Researcher: The binder covers a patch of an alpha-glucosidase C-terminal domain-containing protein from Jeotgalibaca porci, where a helix ends in a loop and a strand runs into another loop. The binder is a nanobody, numbered sequentially along its chain.

Target sequence: NVEKEIADGKIFPYYQKLIQLRKEMPLISDGSYKGILLDDKEVYAYVREKDGQRLLVLNHFYGTDYTLTLPEEYVDEAAEVVIGNYETACLQKEMTLRPYETVAFLLK

Starting nanobody: QVQLVESGGGLVQAGGSLRLSCAASERISSFLVMGWFRQAPGKEREFVAAIRIYSGSTDYADSVKGRFTISRDNNKNTISLQMNSLKPEDTAVYYCAAGFNLTFVDKEEFYRHWGQGTQVTVSS

The predicted pose of the binder on its target:
């Protein structure tokens, strides 16, 4: 229950990071939006794009490790992590998202 | 190809002030974060201050809070570090750095571009 988890403080840091992204990357705040990994039930993922810059965001809403296969077009092991609630993250073909991980990558 | 060049270092007596500047070879809006680190002889390089380029929000090491102020200059290609109430333990080479990680601004491994450093010496 997302509303209950917000009330319990479990999802509030996730929204804070999304708000921070909008403040800190104004070039993509009104850019395009494309959901990815739409069949995945554990991950909410999307790409924002404007003026040749692309931001990929991955959100994991569960308390266990979860391994996903990233579509080839988004694999970029040199991508910069711009926001993340863990110190290490790499945008690779086989990714393991840690409990409640939110991470955003600047592609290209 | 990005170049960062520090200036403003020098010798100053304890209690004095210095202002460091860092000039970037391209617009600083190309980065998300810029900051200052310092390294005293025989010690590891340590975080001093950071500024998030678009929002202007700042972070400081505990040892410099209240004495140092990081700012972005109006000309958009420089950041500055105003250092007041200087102490002998502030003696170090000060490095300017730029990067893209908005979360771990105090971790040097997340900064991609570094200046050559400028010496600050505080005499007692």
């Amino acid at each position: 229950n997302v509303e209950k988890e917000i009330a319990d403080g479990k999802i509030f840091p996730y929204y804070q990071k999304l708000i921070q992204l909008r403040k800190e990357m104004p070039l993509i705040s009104d850019g395009s939006y494309k959901g990815i990994l739409l069949d995945d039930k554990e991950v909410y993922a999307y790409v924002r794009e404007k003026d040749g810059q692309r931001l990929l965001v991955l959100n994991h809403f569960y308390g266990t490790d979860y391994t996903l296969t990233l579509p080839e077009e988004y694999v970029d092991e040199a991508a910069e992590v711009v926001i993340g609630n863990y110190e290490t993250a790499c945008l690779q073909k086989e990714m393991t998202l840690r409990p409640y991980e939110t991470v955003a990558f600047l592609l290209k | 190809q990005v170049q960062l060049v520090e200036s403003g270092g020098g010798l100053v007596q304890a209690g004095g002030s210095l202002r460091l500047s860092c000039a970037a070879s391209e617009r600083i809006s190309s980065f998300l974060v810029m900051g200052w680190f310092r390294q005293a002889p025989g010690k590891e390089r340590e975080f001093v201050a950071a500024i998030r380029i678009y929002s202007g929000s700042t972070d400081y090491a505990d040892s410099v809070k209240g004495r140092f102020t990081i700012s972005r200059d109006n000309n958009k290609n420089t950041i500055s570090l105003q250092m007041n109430s200087l102490k002998p333990e502030d003696t170090a080479v000060y490095y300017c750095a730029a990067g893209f990680n908005l979360t771990f601004v105090d971790k040097e491994e997340f900064y991609r571009h570094w200046g050559q450093g400028t010496q600050v010496t505080v005499s007692s």

Modeller: All the structures and outcomes here are computed predictions, and real binding may differ. In the starting design, the binder's CDR2 meets target E24 and P26 at the helix end, while CDR3 follows the target from E80 to E87. Every mutation is in the binder.

Researcher: Take S55T/T103V/R112Y. In CDR2, S55 hydrogen-bonds to target E24. In CDR3, T103 bonds to the backbone of target G84, and R112 forms a salt bridge with target E80. Which way does binding move?

Modeller: Sharply downward, in the prediction, with no reliable pose. Valine lacks the hydroxyl and tyrosine the charge, so two polar links may be lost, though neither is tested alone.

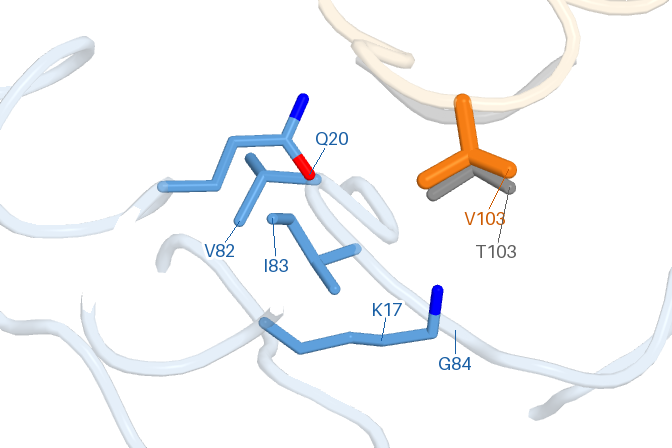
T103V, laid onto the earlier pose, near target K17, V82 and G84, with the old side chain gray, the new one orange and target residues blue. In every panel, a dashed line is a polar contact in that particular model; the text goes by what most predictions agree on, which may be fewer bonds.

Researcher: Does Y54H/S55H/F104R leave affinity intact? Y54 rests against target E24 and P26, S55 bonds to E24, and F104 in CDR3 lies on target Y86 and E87.

Modeller: No, predicted affinity drops steeply, and the binder has no clear placement. Lost aromatic packing at 104 or crowding at 55 could be responsible.

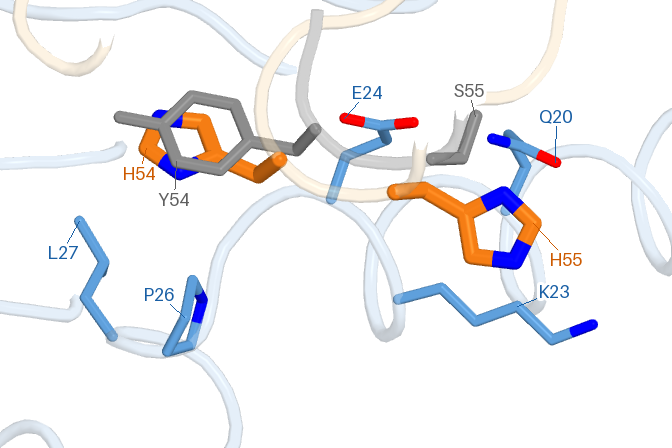
Y54H/S55H with target K23, E24 and P26.

Researcher: F100 in CDR3 leans on target E80 and L106. Does F100I undermine the starting design?

Modeller: No, it is predicted to keep pace. Isoleucine touches the same residues, and binder L102 gains packing on target V82. The ring seems dispensable, but the starting design remains the current lead.

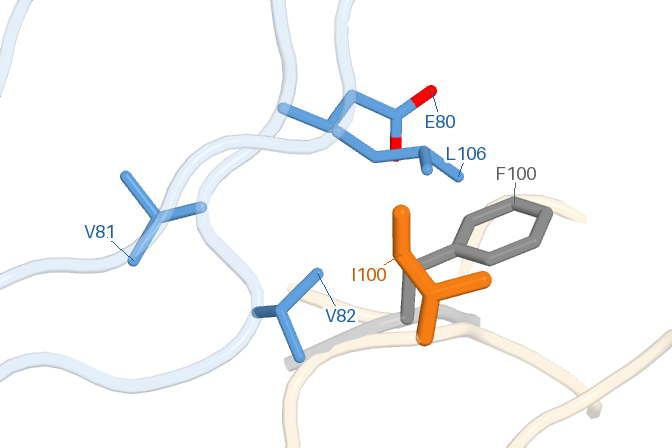
F100I with target E80, V82 and L106.

Researcher: Is the F104W variant a better binder? It enlarges the ring lying on target Y86 and E87.

Modeller: No, they're on par in the prediction. Tryptophan covers the same pair, and binder L102 again picks up target V82. There appears to be room for the larger ring, but the lead is unchanged.

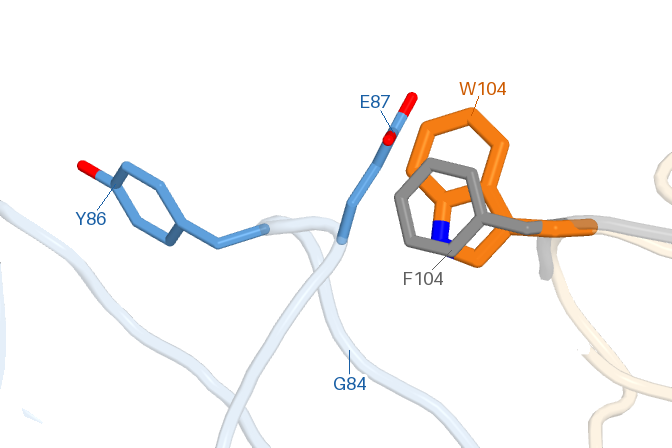
F104W with target G84, Y86 and E87.

Researcher: Does T103L/F110Y compromise recognition? T103 bonds to the backbone of target G84, and F110 in CDR3 only grazes target E87.

Modeller: Yes, predicted recognition suffers badly, leaving no dependable pose. Leucine cannot make threonine's side-chain hydrogen bond, a plausible cause, although F110Y may contribute.

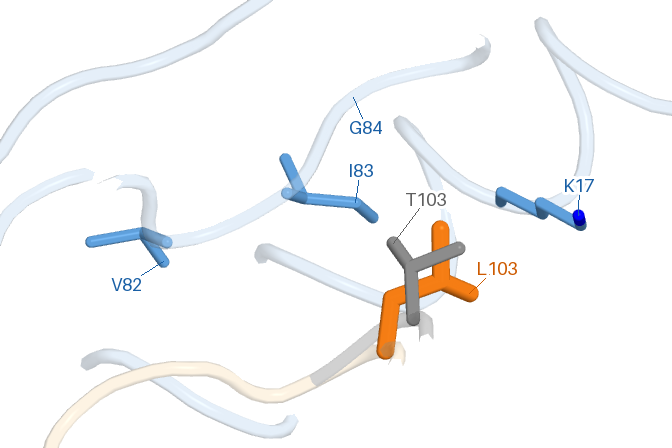
T103L with target K17, I83 and G84.

Researcher: Y54R/F100L/R112F replaces the tyrosine on target E24 and P26, plus both residues resting on target E80. Where does binding go?

Modeller: Far downward, as modelled, and the complex is uncertain. Removing R112's salt bridge is one possible reason, but the three effects can't be separated.

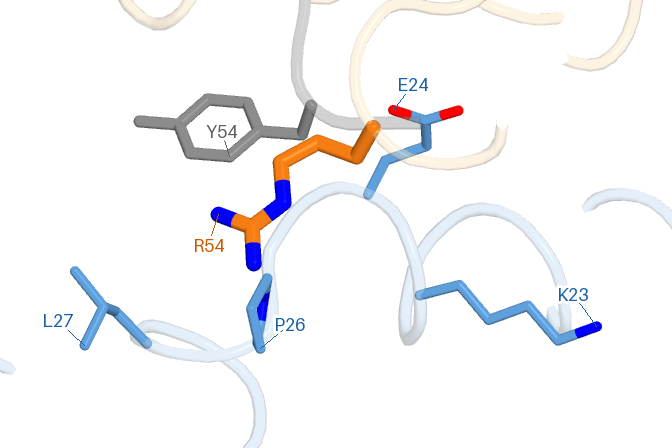
Y54R with target K23, E24 and P26.

Researcher: Does Y54R/S55G preserve affinity? Y54 sits against target E24 and P26, and S55 bonds to E24 through both backbone and side chain.

Modeller: Predicted affinity actually increases, making this the current lead. R54 lies along target E24, M25 and P26, and G55 keeps the backbone bond. Binder L32 in CDR1 shifts from target M25 to P26, while binder R52 reaches target L21, despite nearing the like-charged K17. Arginine may suit this acidic spot and glycine may ease the turn, but the credit belongs to the pair.

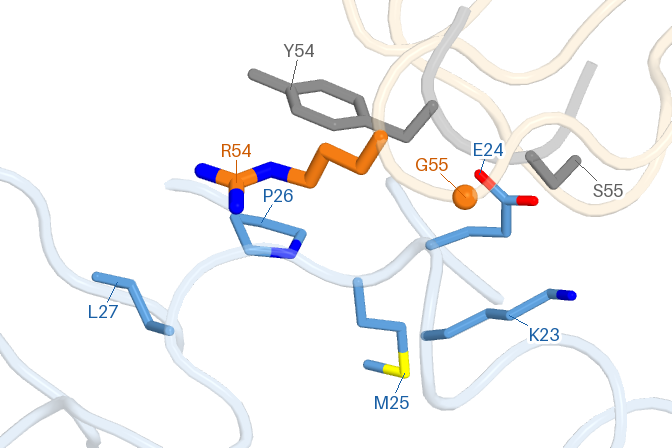
Y54R/S55G with target E24, M25 and P26.

Researcher: F100 now rests on target E80 alone. Does F100Y undermine the current lead?

Modeller: Yes, it is predicted to bind less well. Tyrosine still meets E80, and binder L102 gains target L21, but binder L32 loses target P26. The hydroxyl may nudge the binder out of position, though the contacts don't show how.

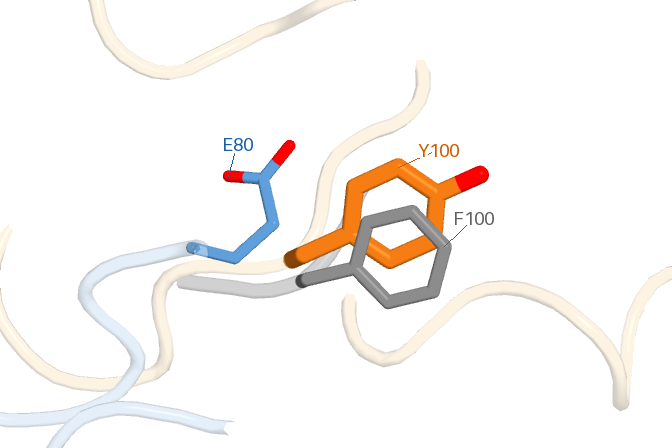
F100Y with target E80.

Researcher: Does S57T/F100Y/F104W make a better binder? S57 in CDR2 hydrogen-bonds to target E24, F100 touches target E80, and F104 covers target N85, Y86 and E87.

Modeller: No, a much poorer one in the prediction, without a trustworthy pose. F100Y is unfavorable alone, which may explain part of the fall.

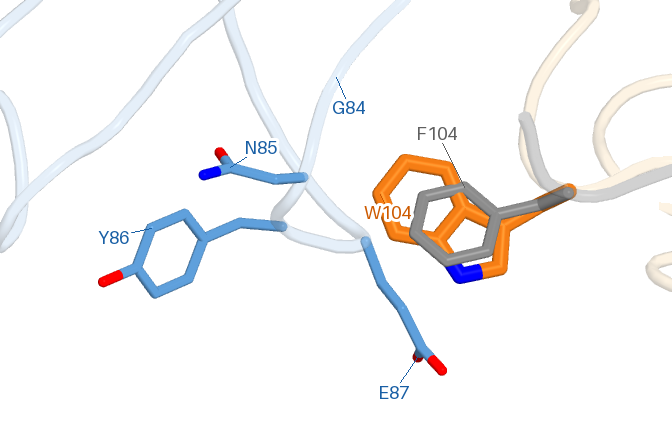
F104W with target G84, N85, Y86 and E87.

Researcher: Does R52H/R54M/T103Y compromise recognition? R52 lies on target L21 and E24, near K17. R54 spans target E24 to P26, and T103 bonds to target K17 and G84.

Modeller: Yes, severely, according to the prediction, and no convincing pose emerges. Two positive charges vanish beside E24 and a bulky ring replaces a small hydrogen-bonding residue. Either could be costly.

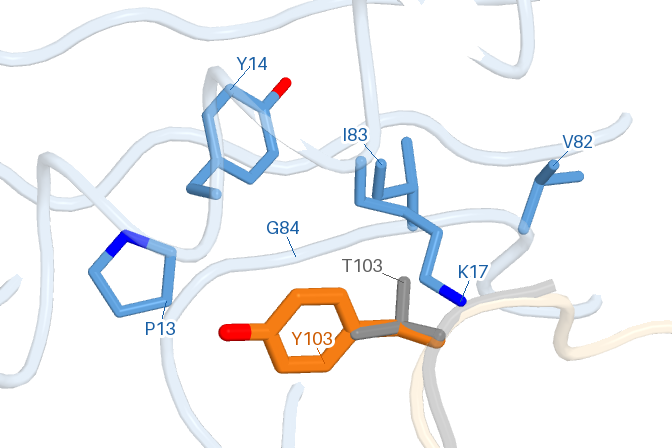
T103Y with target Y14, K17 and G84.

Researcher: In G55V/S57G/L102V, the first two residues bond to target E24. L102 in CDR3 nestles against target E24, M25, V82 and I83, and pairs backbones with V82. Which direction does binding take?

Modeller: Steeply downward, by the prediction, with the placement unresolved. Valine may be too short at 102 and too bulky at 55, and glycine removes the hydroxyl at 57.

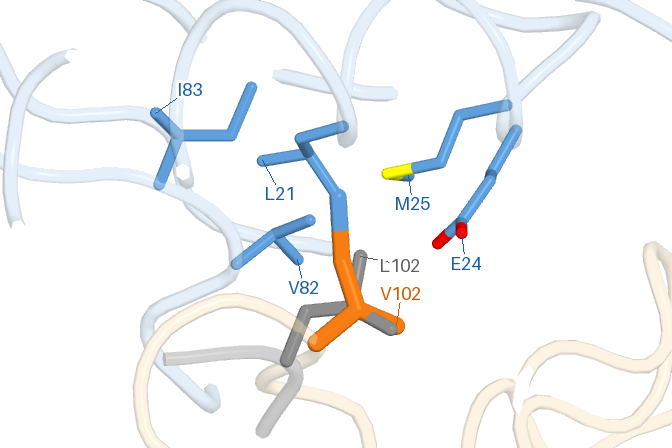
L102V with target L21, E24, M25, V82 and I83.

Researcher: In the current lead, F110 presses on target E87. Is affinity intact with F110L?

Modeller: It is expected to rise, and this becomes the current lead. Leucine hardly reaches E87, while binder T103 gains packing on target G84. Perhaps the smaller side chain lets CDR3 settle against the strand.

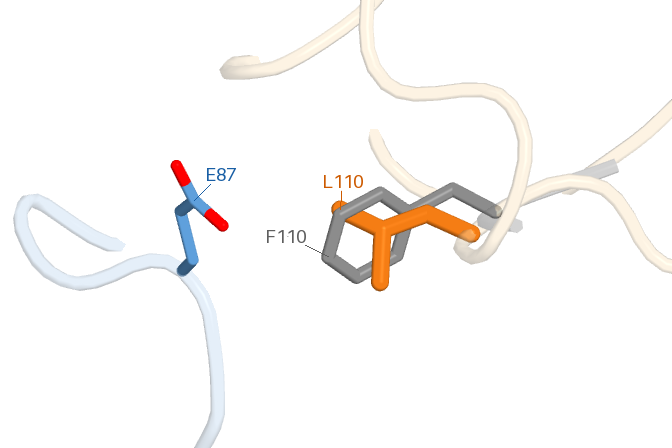
F110L with target E87.

Researcher: Does S57T/F104W/E109N undermine that lead? S57 bonds to target E24, F104 covers target N85 to E87, and E109 in CDR3 sits near the like-charged target E87.

Modeller: No, it builds on it in the prediction and takes over as the current lead. T57 keeps both kinds of bond to E24 and adds packing. W104 lies on Y86 and E87 and bonds to the backbone of target G84 and Y86, though binder T103 loses its packing on G84. N109 makes no lasting contact, so relief of charge repulsion may help. F104W alone was neutral in the starting design, and no single mutation can claim this gain.

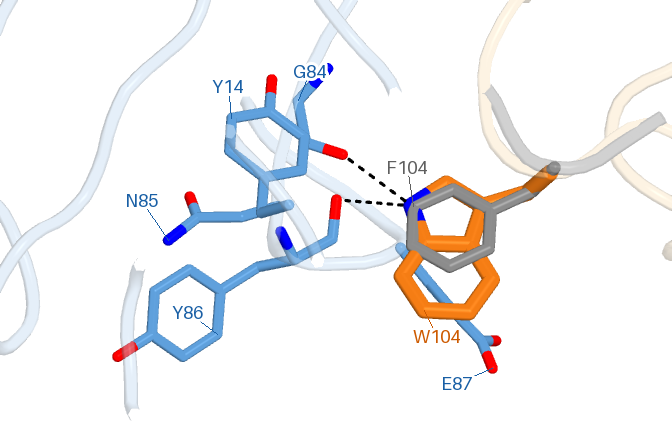
F104W with target G84, Y86 and E87.

Researcher: Is R52V/I53Y/G56A, all in CDR2, a better binder? R52 rests on target L21 and E24, I53 brushes E24, and G56 bonds to E24 through the backbone.

Modeller: No, it is predicted to be far poorer. V52 and Y53 only skim E24, and A56 merely leans on it. Backbone bonds to E24 disappear at binder positions 55, 56 and 57, suggesting a distorted turn that added packing elsewhere cannot offset.

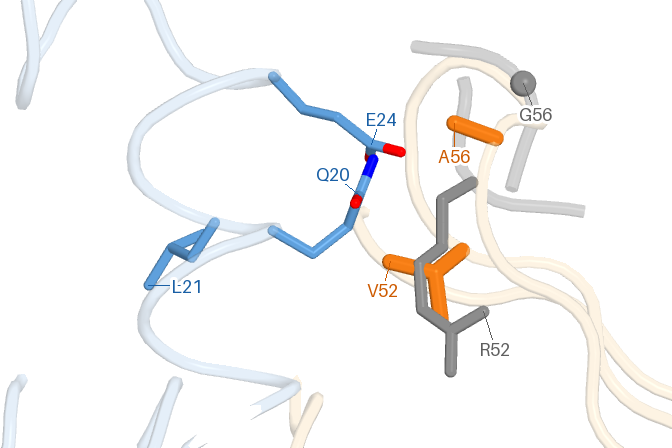
R52V/G56A with target Q20, L21 and E24.

Researcher: G55 makes a backbone bond to target E24. Does G55S, restoring the original serine, compromise recognition?

Modeller: Yes, predicted recognition falls greatly. Serine keeps that bond and adds its own, but binder G56 and T57 lose their backbone bonds to E24, and binder L32 leaves target P26. This single mutation suggests that glycine permits a loop shape worth more than the extra bond.

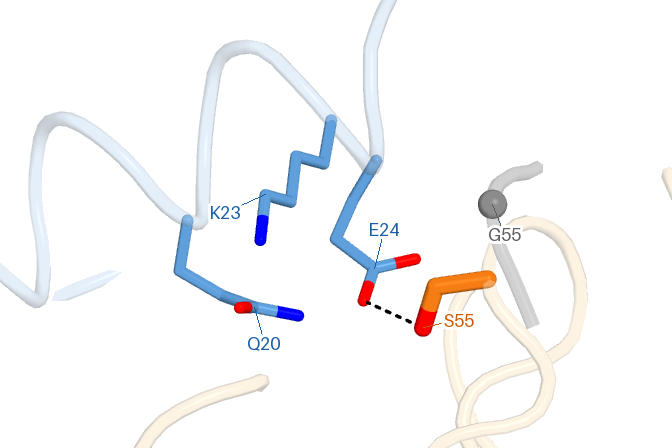
G55S with target Q20, K23 and E24.

Researcher: With I53T/G55K, I53 starts out brushing target E24 and G55 bonding to it. Which way does binding move?

Modeller: Downward, in the prediction. T53 has no stable contact. K55 keeps the backbone bond and lies against E24, but binder G56 loses its bond. Even a complementary charge seems not to replace glycine, though I53T may share the blame.

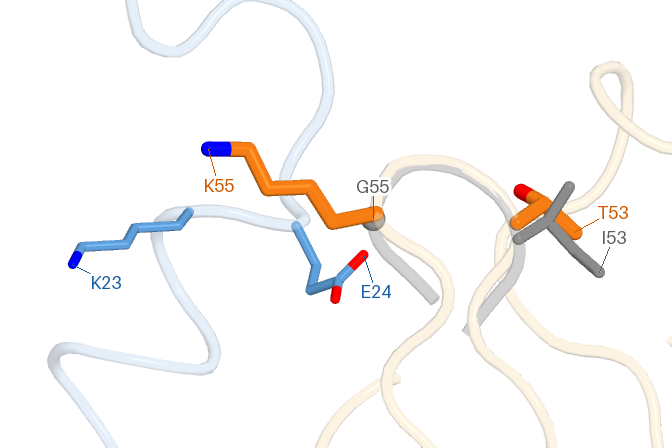
I53T/G55K with target K23 and E24.

Researcher: Does I53R/N101V/L110T leave affinity intact? All three touch the target lightly: I53 at E24, N101 at V81, V82 and E87, and L110 at E87.

Modeller: No, predicted affinity plunges and the pose is uncertain. Such faint contacts don't explain it, so these residues may help shape the loops.

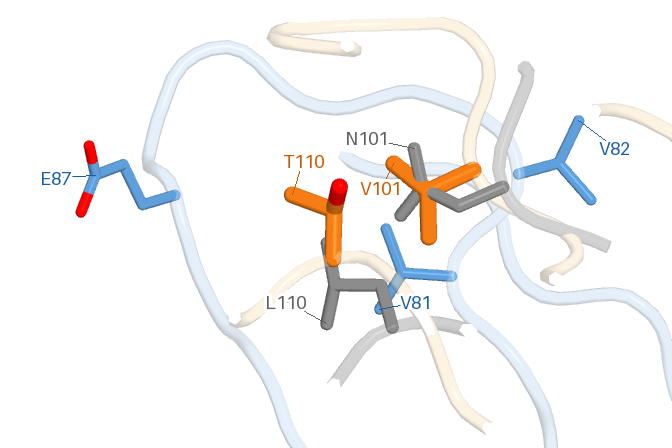
N101V/L110T with target V81, V82 and E87.

Researcher: Y111 in CDR3 has no persistent contact with the target. Does Y111M undermine the current lead?

Modeller: Yes, heavily, with no reliable complex predicted. Target contacts offer no explanation. The tyrosine may brace CDR3 from within the nanobody.

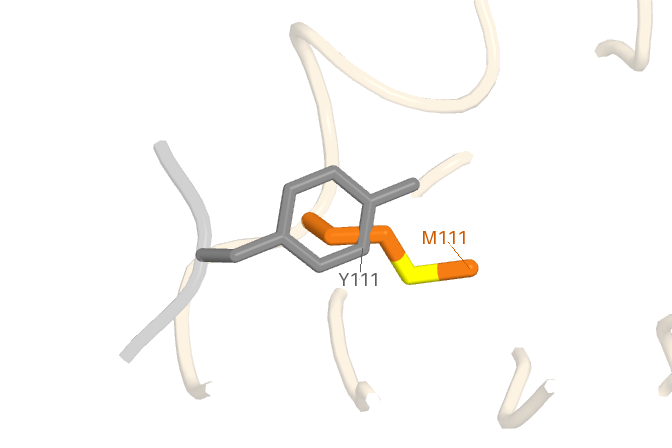
Y111M, with no target residue close enough to draw.

Researcher: Is R52K/R54G/G55R a better binder? R52 rests on target L21 and E24, R54 spans target E24 to P26, and G55 bonds to E24.

Modeller: No, it's a poorer one in the prediction. K52 keeps both contacts, but G54 scarcely meets E24. R55 holds its backbone bond and lies on E24 and target K23, a like charge. Binder G56 and T57 lose their backbone bonds, so the shifted arginine probably disturbs the turn.

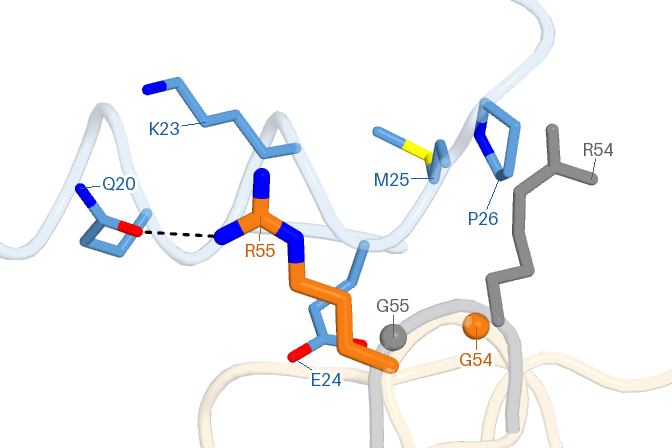
R54G/G55R with target K23, E24 and P26.

Researcher: Which design is best overall?

Modeller: The one carrying Y54R/S55G/S57T/F104W/E109N/F110L. It is predicted to bind far better than the starting design, with a confidently modelled interface.

Final nanobody: QVQLVESGGGLVQAGGSLRLSCAASERISSFLVMGWFRQAPGKEREFVAAIRIRGGTTDYADSVKGRFTISRDNNKNTISLQMNSLKPEDTAVYYCAAGFNLTWVDKENLYRHWGQGTQVTVSS

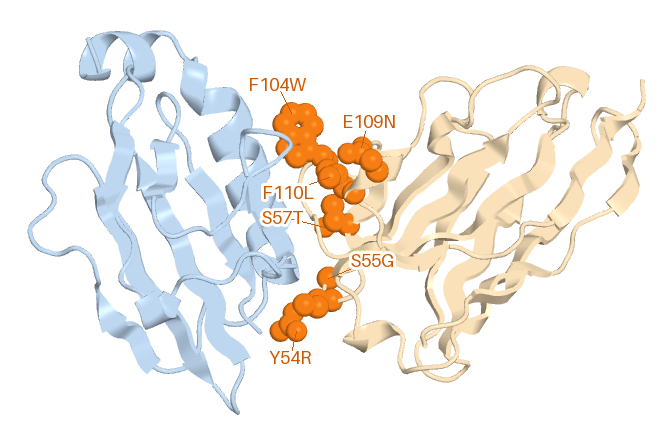
The final complex, with the target pale blue, the binder pale orange and the side chains that differ from the start as orange spheres.

Researcher: What does this target want from a binder?

Modeller: The predictions favor a CDR2 turn that surrounds target E24 with hydrogen bonds, using binder G55, G56 and T57, with glycine at 55 the best supported. Beside it, the long, positive R52 and R54 cover target L21 and E24 to P26, and binder L32 rests on target P26 and V82.

Along the strand, they favor binder L102 for hydrophobic packing and backbone pairing with target V82, a small hydroxyl residue at 103 for target G84, and a large aromatic at 104 over target Y86 and E87. Binder K107 and R112 supply positive partners for target E87 and E80. Position 100 suits a nonpolar side chain, and leucine beats phenylalanine at 110.

They disfavor a side chain at 55, tyrosine at 100 and methionine in place of Y111. Less certainly, since the evidence comes from combined mutations, they argue against losing T103's hydroxyl or R112's charge, or keeping an acidic residue at 109 near target E87.